# A Nanobody Interface on a DUF2835 Family Protein from Halomonadaceae

A strand tryptophan, its broad aromatic face open to a partner, is the most distinctive feature of this site. The target is a DUF2835 family protein from Halomonadaceae, and the sequence shown may be only one of its domains. Around the tryptophan lie basic arginines, a short run of strand with exposed backbone, and a greasy hollow lined by aromatic side chains. Every structure and every outcome described here was computed; nothing was measured in a laboratory.

The target sequence: MAGESVIVDVVIHRDDWLRVYEGTAWRVWVRARDGRSVVFPARILQPWMEHEGVFGSFMIHYDGEGKFHSVEKIGDVPRDTPPSPIG

The binder was a nanobody, numbered sequentially along the chain shown. It reached the target through its three variable loops, CDR1, CDR2 and above all CDR3.

The starting nanobody: QVQLQESGGGLVQPGGSLRLSCAASGFTVSDKAMGWFRQAPGKEREFVAASIANLGITNYADSVKGRFTISTDNAKNTVYLQMNSLNSGDTAVYYCAAERTEIIIFDRPSSYSYWGQGTQVTVSS

Predicted complex (target, then binder):
Amino acid sequence: MAGESVIVDVVIHRDDWLRVYEGTAWRVWVRARDGRSVVFPARILQPWMEHEGVFGSFMIHYDGEGKFHSVEKIGDVPRDTPPSPIG
Amino acid sequence: QVQLQESGGGLVQPGGSLRLSCAASGFTVSDKAMGWFRQAPGKEREFVAASIANLGITNYADSVKGRFTISTDNAKNTVYLQMNSLNSGDTAVYYCAAERTEIIIFDRPSSYSYWGQGTQVTVSS
């Protein structure tokens, strides 16, 4: 496993996720738990898509050049987490 | 071939304004994370501002919030940094940077693969 990781709390409601499915949005922007502003491809969260959208805390693994390696859901998203911008 | 060219630097009095430009070729600037960094003599390169124009996302260093504005002109494929209320602490070489990665951490130089040669900004009384 290469390099680095970041933990993100993600809230993407169904209407926003439909834009990913339709191809009119493809990236998610979040403030990570360590304070960093992070952008990643929405498609890496596809395995956790549910009827109401995508909800969870995720650990994203990537290498020192920023290339995606893997992602795992590590828990439920905190209750008052605001929706994650997607575009 | 990706290229970035900064311009607009110069000598300015404290309290003055400058607008830096970063003309890009080889990619569409609105699709990528674009960043501005600066380096003063004897200091490490520090983050100034970044944006992804097609997401409406901007991020600024605390030291420049409210004074600097990053923006993009898609027709010219150019990113701007409007710098207002300049002070001596803003003296530095300013670099434009562009991302080539899937995971982007805006204030981290390693998230950017392409860099311009820099333009000097000098704030003096």

In the starting model, the nanobody's CDR3 supplied most of the interface. Ile103 filled the hollow formed by target residues Phe40, Ile60, Tyr62 and Phe68, while the backbones of Ile103, Ile104 and Phe106 paired with those of target Gly66, Val39 and Ser37. Glu102 formed a salt bridge with target Arg43, and Arg108 formed one with target Glu4. From CDR2, Ile57 covered target Trp29. This starting nanobody was the first current lead.

## The CDR2 tip and the outer part of CDR3

The first variant carried valine in place of Leu55, and it came out behind in the prediction, leaving the current lead unchanged. Leu55, in CDR2, had rested against target Gly87. The valine variant was not modelled with enough confidence to show any replacement contact. Valine is smaller than leucine, so it may have covered the glycine less well.

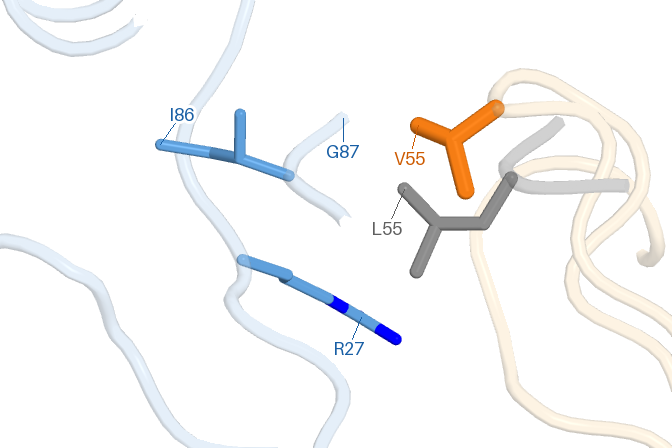
Valine in place of Leu55, with the old side chain in gray, the new one in orange and target residues Arg27, Ile86 and Gly87 in blue. These views use one predicted model apiece and draw its polar contacts as dashes; the description keeps to bonds found in a majority of the models.

The next variant had proline in place of Asp107, in CDR3, and its predicted affinity fell. The starting nanobody was kept. Asp107 had made no lasting contact with the target, and the proline could not be placed reliably, so the contacts do not explain the loss. Proline is rigid, and that may have disturbed the loop.

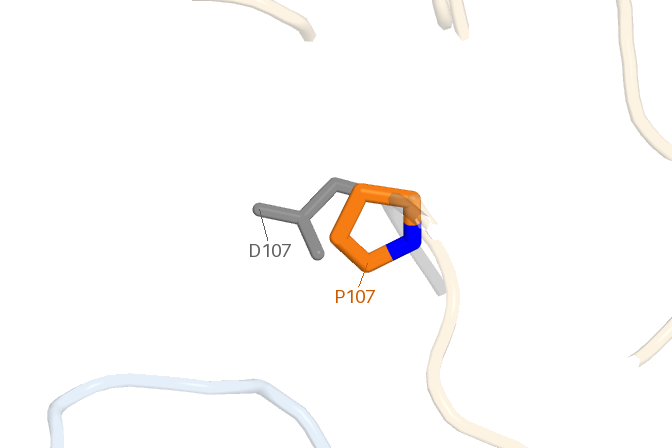
Proline in place of Asp107, with no target residue close enough to be drawn.

Two CDR3 changes came together in the following variant: threonine in place of Ile105 and threonine in place of Ser110. The pair was predicted to destabilize the complex, and the lead stayed as it was. Ile105 had lain against target Arg36 and Tyr62, whereas Ser110 had only grazed target Gly64. Neither threonine had a dependable modelled position. The smaller, more polar residue at 105 may have given up useful cover, but the pairing prevents a firm assignment.

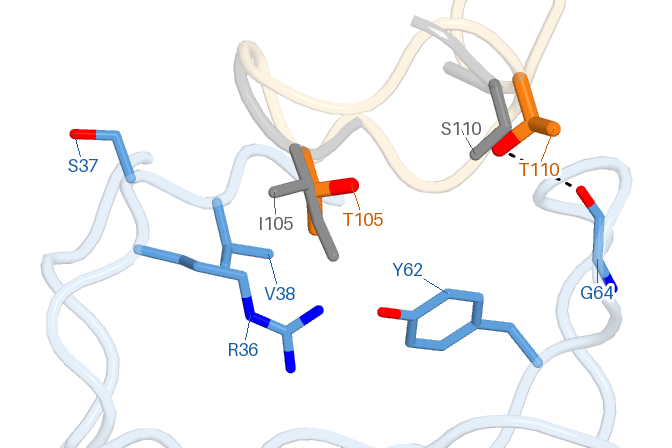
Threonine in place of Ile105 and of Ser110, near target residues Arg36, Ser37, Val38, Tyr62 and Gly64.

## Arg36, Tyr62 and the paired backbones

Glutamate in place of Ile105 left predicted affinity about level with the current lead, which was retained. The new side chain still touched target Arg36 and Tyr62, and it added a salt bridge to the arginine and a hydrogen bond to the tyrosine. It also sat near target Glu4, another acid. Attraction to Arg36 was probably offset by that repulsion and by the loss of a greasy side chain.

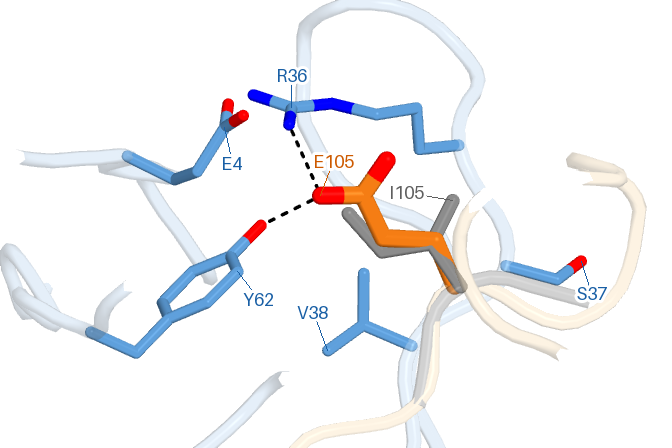
Glutamate in place of Ile105, near target residues Glu4, Arg36, Ser37, Val38 and Tyr62.

The next variant combined serine in place of Leu55 with proline in place of Ile104, and it came out far behind in the prediction. The lead did not change. Leu55 had touched target Gly87; Ile104 had covered target Val39 and shared a backbone-to-backbone hydrogen bond with it. No reliable contact was modelled for either new residue. Proline lacks a backbone N–H, which may have cost the pairing, but the serine's share of the loss cannot be separated.

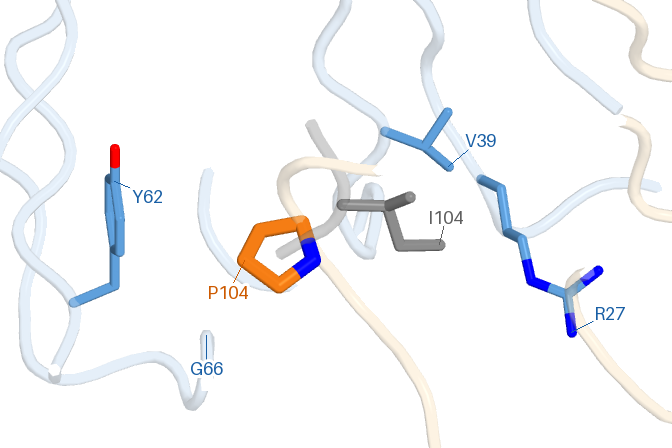
Proline in place of Ile104, near target residues Arg27, Val39, Tyr62 and Gly66.

Histidine in place of Thr101 was then joined by isoleucine in place of Phe106. Predicted affinity rose, and this double variant became the current lead. His101 kept its predecessor's contact with target Glu65 and Gly66 and added a side-chain hydrogen bond to the backbone of Glu65. Ile106 kept the backbone pairing with target Ser37 and the contact with Val39, but gave up Trp29. Elsewhere, Ile57 gained target Pro85 and Ile52 lost Arg27. The new polar contact may have helped, though the two changes could not be told apart here.

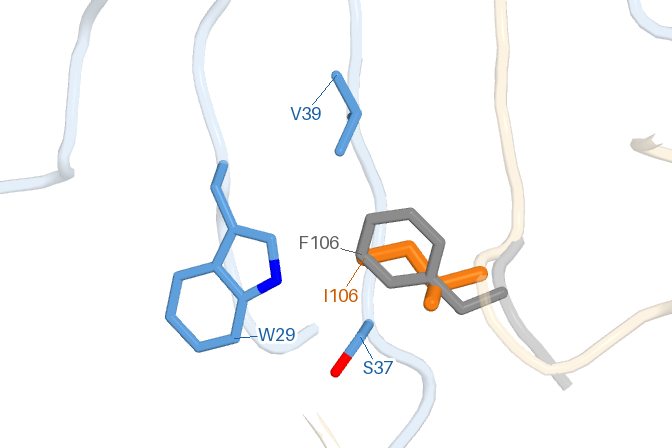
Isoleucine in place of Phe106, near target residues Trp29, Ser37 and Val39.

## The strand segment from Ser37 to Val39

On this new lead, methionine in place of Ile104 was combined with lysine in place of Ile106. The variant fell far behind in the prediction and was not carried forward. Both isoleucines had covered target Val39, and both had taken part in backbone pairing, Ile104 with Val39 and Ile106 with Ser37. None of these contacts could be confirmed in the variant. A charged lysine is a poor match for a greasy valine, which may account for part of the drop; methionine's part is unknown.

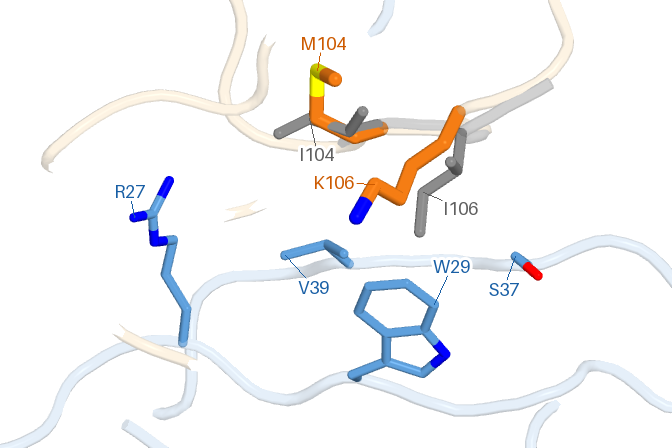
Lysine in place of Ile106 and methionine in place of Ile104, near target residues Arg27, Trp29, Ser37 and Val39.

Glycine in place of Ile105 was predicted to destabilize the complex strongly, so the lead stood. In that lead, Ile105 lay over target Arg36 and Val38. Glycine has no side chain with which to cover them, and it also makes a loop more flexible. Loss of that cover is the likeliest reason, although the variant's own contacts were not resolved.

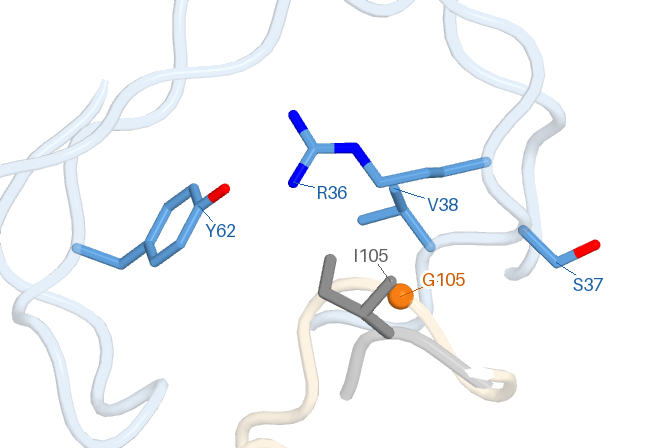
Glycine in place of Ile105, near target residues Arg36, Ser37, Val38 and Tyr62.

With serine in place of Asn59, in CDR2, the prediction showed essentially no shift, and the lead was kept. Asn59 had formed a hydrogen bond with target Ser37; the shorter serine made only marginal contact there. That bond therefore seemed to contribute little on balance.

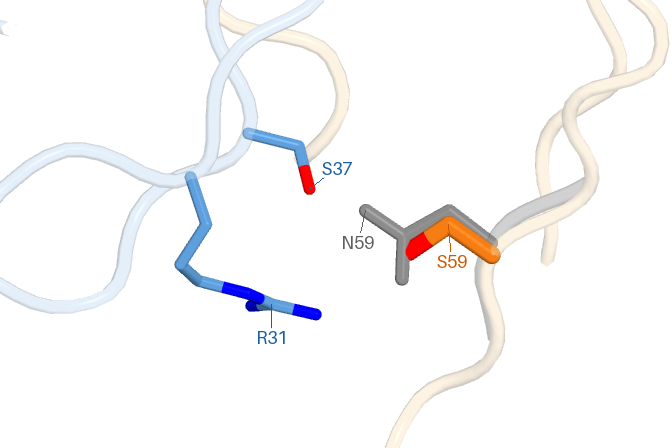
Serine in place of Asn59, near target residues Arg31 and Ser37.

## Arg27 and the aromatic hollow

Arginine in place of Glu99 sent predicted affinity down sharply, and the change was not kept. In the lead, Glu99, near the start of CDR3, formed a salt bridge with target Arg27. The change exchanged an attractive pair for two positive charges, which would be expected to repel each other. No settled position was modelled for the new arginine.

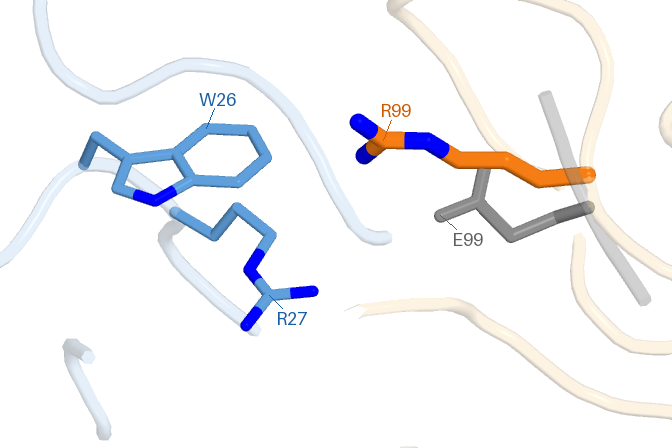
Arginine in place of Glu99, near target residues Trp26 and Arg27.

Proline in place of Ile103 also came out behind in the prediction, by a smaller margin, and the lead was unchanged. Ile103 had filled the hollow among target Phe40, Ile60, Tyr62 and Phe68, and its backbone had paired with Gly66. Proline touched only Phe40 and Phe68, and the pairing was gone. Nearby, Glu102 lost its hydrogen bond to the backbone of Phe68, and Ile106 lost Val39. Poorer filling of the hollow probably contributed.

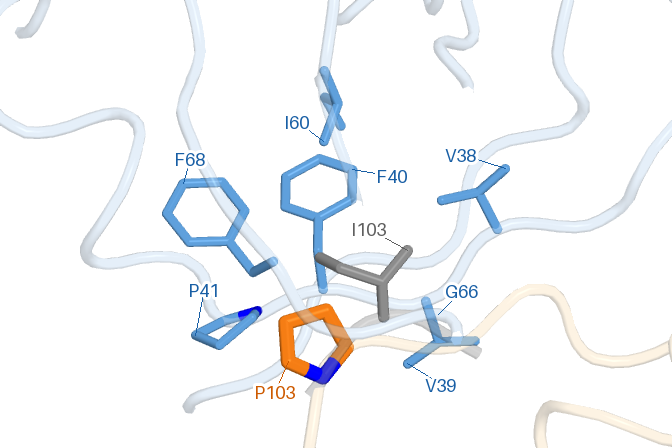
Proline in place of Ile103, near target residues Val38, Val39, Phe40, Pro41, Ile60, Gly66 and Phe68.

## The Trp29 surface and its neighbors

Lysine in place of Ile57, in CDR2, was predicted to stabilize the complex, and it entered the current lead. Both side chains lay against target Trp29 and Pro85, so the listed contacts alone do not explain the gain. Lysine's long carbon chain can cover a ring while its charged end stays in water, which may suit this exposed surface.

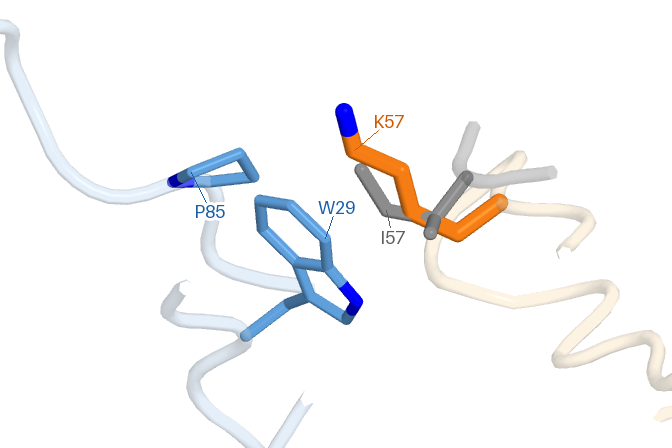
Lysine in place of Ile57, near target residues Trp29 and Pro85.

The next variant had phenylalanine in place of Ile106, restoring the starting residue in the newer setting. It fell far behind in the prediction, and Ile106 was retained. Ile106 had covered target Ser37 and Val39 and paired with the backbone of Ser37; the phenylalanine had no dependable position. Its larger ring may have fitted this setting poorly. With His101 present on both sides of the comparison, the result isolated a clear preference for isoleucine over phenylalanine here.

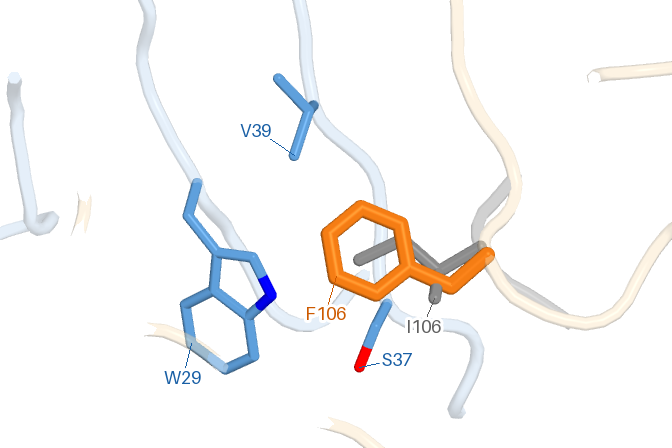
Phenylalanine in place of Ile106, near target residues Trp29, Ser37 and Val39.

Aspartate in place of Ser30, in CDR1, was paired with asparagine in place of Ile106, and predicted affinity dropped heavily. The lead was left as it was. Ser30 had made only slight contact with target Arg27, while Ile106 held its place over Ser37 and Val39. Neither new residue was positioned with confidence. Polar asparagine is a weak substitute for isoleucine beside a valine, but the aspartate may also have played a part.

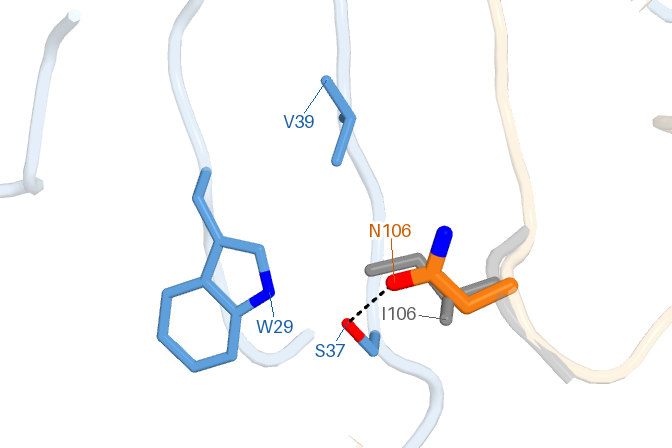
Asparagine in place of Ile106, near target residues Trp29, Ser37 and Val39.

Serine in place of Ile106, this time alone, was again far behind in the prediction and was set aside. The backbone pairing with target Ser37 survived, joined by a side-chain hydrogen bond to Ser37 and contact with Trp29. Arg100 also gained a salt bridge with target Glu65. Against this, the contact with Val39 disappeared, as did the hydrogen bond from Asn59 to Ser37. Lost greasy cover over Val39 probably outweighed the polar gains.

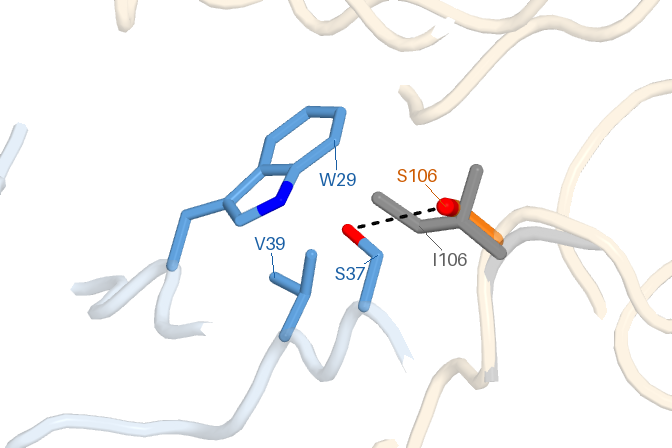
Serine in place of Ile106, near target residues Trp29, Ser37 and Val39.

## Val39, the C-terminal tail and Arg36

Serine in place of Ile52, in CDR2, scarcely moved the prediction, and the lead remained. Ile52 had covered target Val39, which serine only skimmed. Meanwhile Leu55 gained contact with target Val28 and Trp29, and this may have made up for the loss.

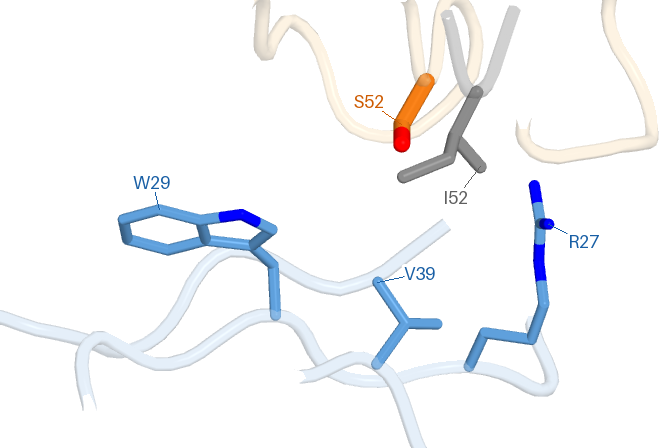
Serine in place of Ile52, near target residues Arg27, Trp29 and Val39.

Valine in place of Leu55 returned, now together with lysine in place of Arg108. This variant came out ahead in the prediction and became the current lead. Leu55 had touched target Val39, Ile86 and Gly87; Val55 met Arg27, Pro85 and Gly87, and neighboring Asn54 also reached Gly87. Arg108 had bridged to target Glu4 while crowding the like-charged Arg36, whereas Lys108 made no lasting contact. Relief of that repulsion may have helped, but the pairing leaves the credit shared.

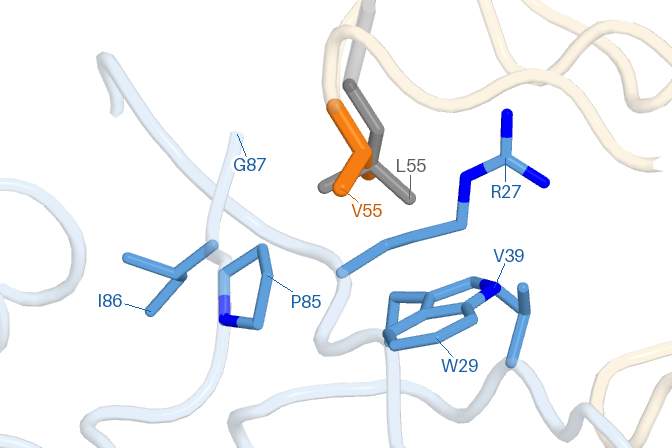
Valine in place of Leu55, near target residues Arg27, Trp29, Val39, Pro85, Ile86 and Gly87.

Proline in place of Asp107 also returned, on this much-altered lead. Here predicted affinity rose by a large margin, and the change was carried forward. Asp107 had made no lasting contact, whereas Pro107 lay against target Arg36. Glu102 gained target Lys67 but lost both its salt bridge with Arg43 and its backbone pairing with Gly66. Proline's rigidity may have suited the altered loop, yet the contacts do not show why the same change had fared worse on the starting nanobody.

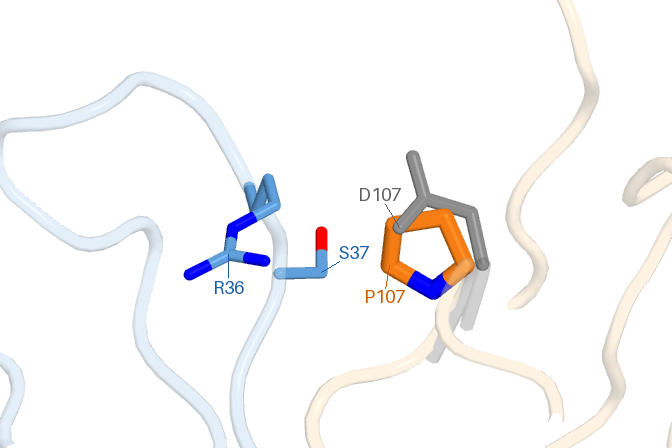
Proline in place of Asp107, near target residues Arg36 and Ser37.

## The final complex

The variant with Pro107 was the overall best, predicted to bind far more strongly than the starting nanobody. It differed by Val55, Lys57, His101, Ile106, Pro107 and Lys108. In its confident model, Lys108 formed a salt bridge with target Glu4, and Ser110 made a side-chain hydrogen bond to the backbone of Gly64.

The final nanobody: QVQLQESGGGLVQPGGSLRLSCAASGFTVSDKAMGWFRQAPGKEREFVAASIANVGKTNYADSVKGRFTISTDNAKNTVYLQMNSLNSGDTAVYYCAAERHEIIIIPKPSSYSYWGQGTQVTVSS

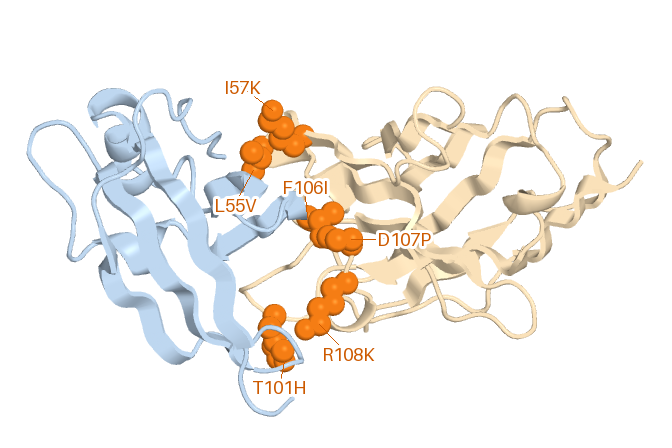
The whole final complex, with the target in pale blue, the binder in pale orange and the side chains that differ from the start as orange spheres.

## What this target wants from a binder

The predictions favored a CDR3 that pairs its backbone with the target strand and covers it with greasy side chains. Position 106 gave the clearest lesson: isoleucine suited Val39 and Ser37, while phenylalanine and serine each fell far behind alone. Lysine and asparagine also fared badly there, though in company with other changes. Isoleucine at 103 was preferred over proline for filling the aromatic hollow. Position 105 needed a side chain: glycine was very costly, while glutamate matched isoleucine in the starting setting. Isoleucine at 104 looked valuable, but both of its replacements came with second changes.

Charge mattered most clearly opposite target Arg27, where an acid at 99 was favored and a basic residue was best avoided. At 57, lysine was preferred over isoleucine against Trp29 and Pro85. Positions 52 and 59 tolerated serine.

Other lessons depend on setting. Proline at 107 was favored only in the later background, and valine at 55 only there and alongside Lys108. Histidine at 101 arrived with Ile106, so its own value remains open. For a new binder, the predictions favor securing the greasy strand contacts and the acid facing Arg27 first, then revisiting the loop positions once their neighbors have changed.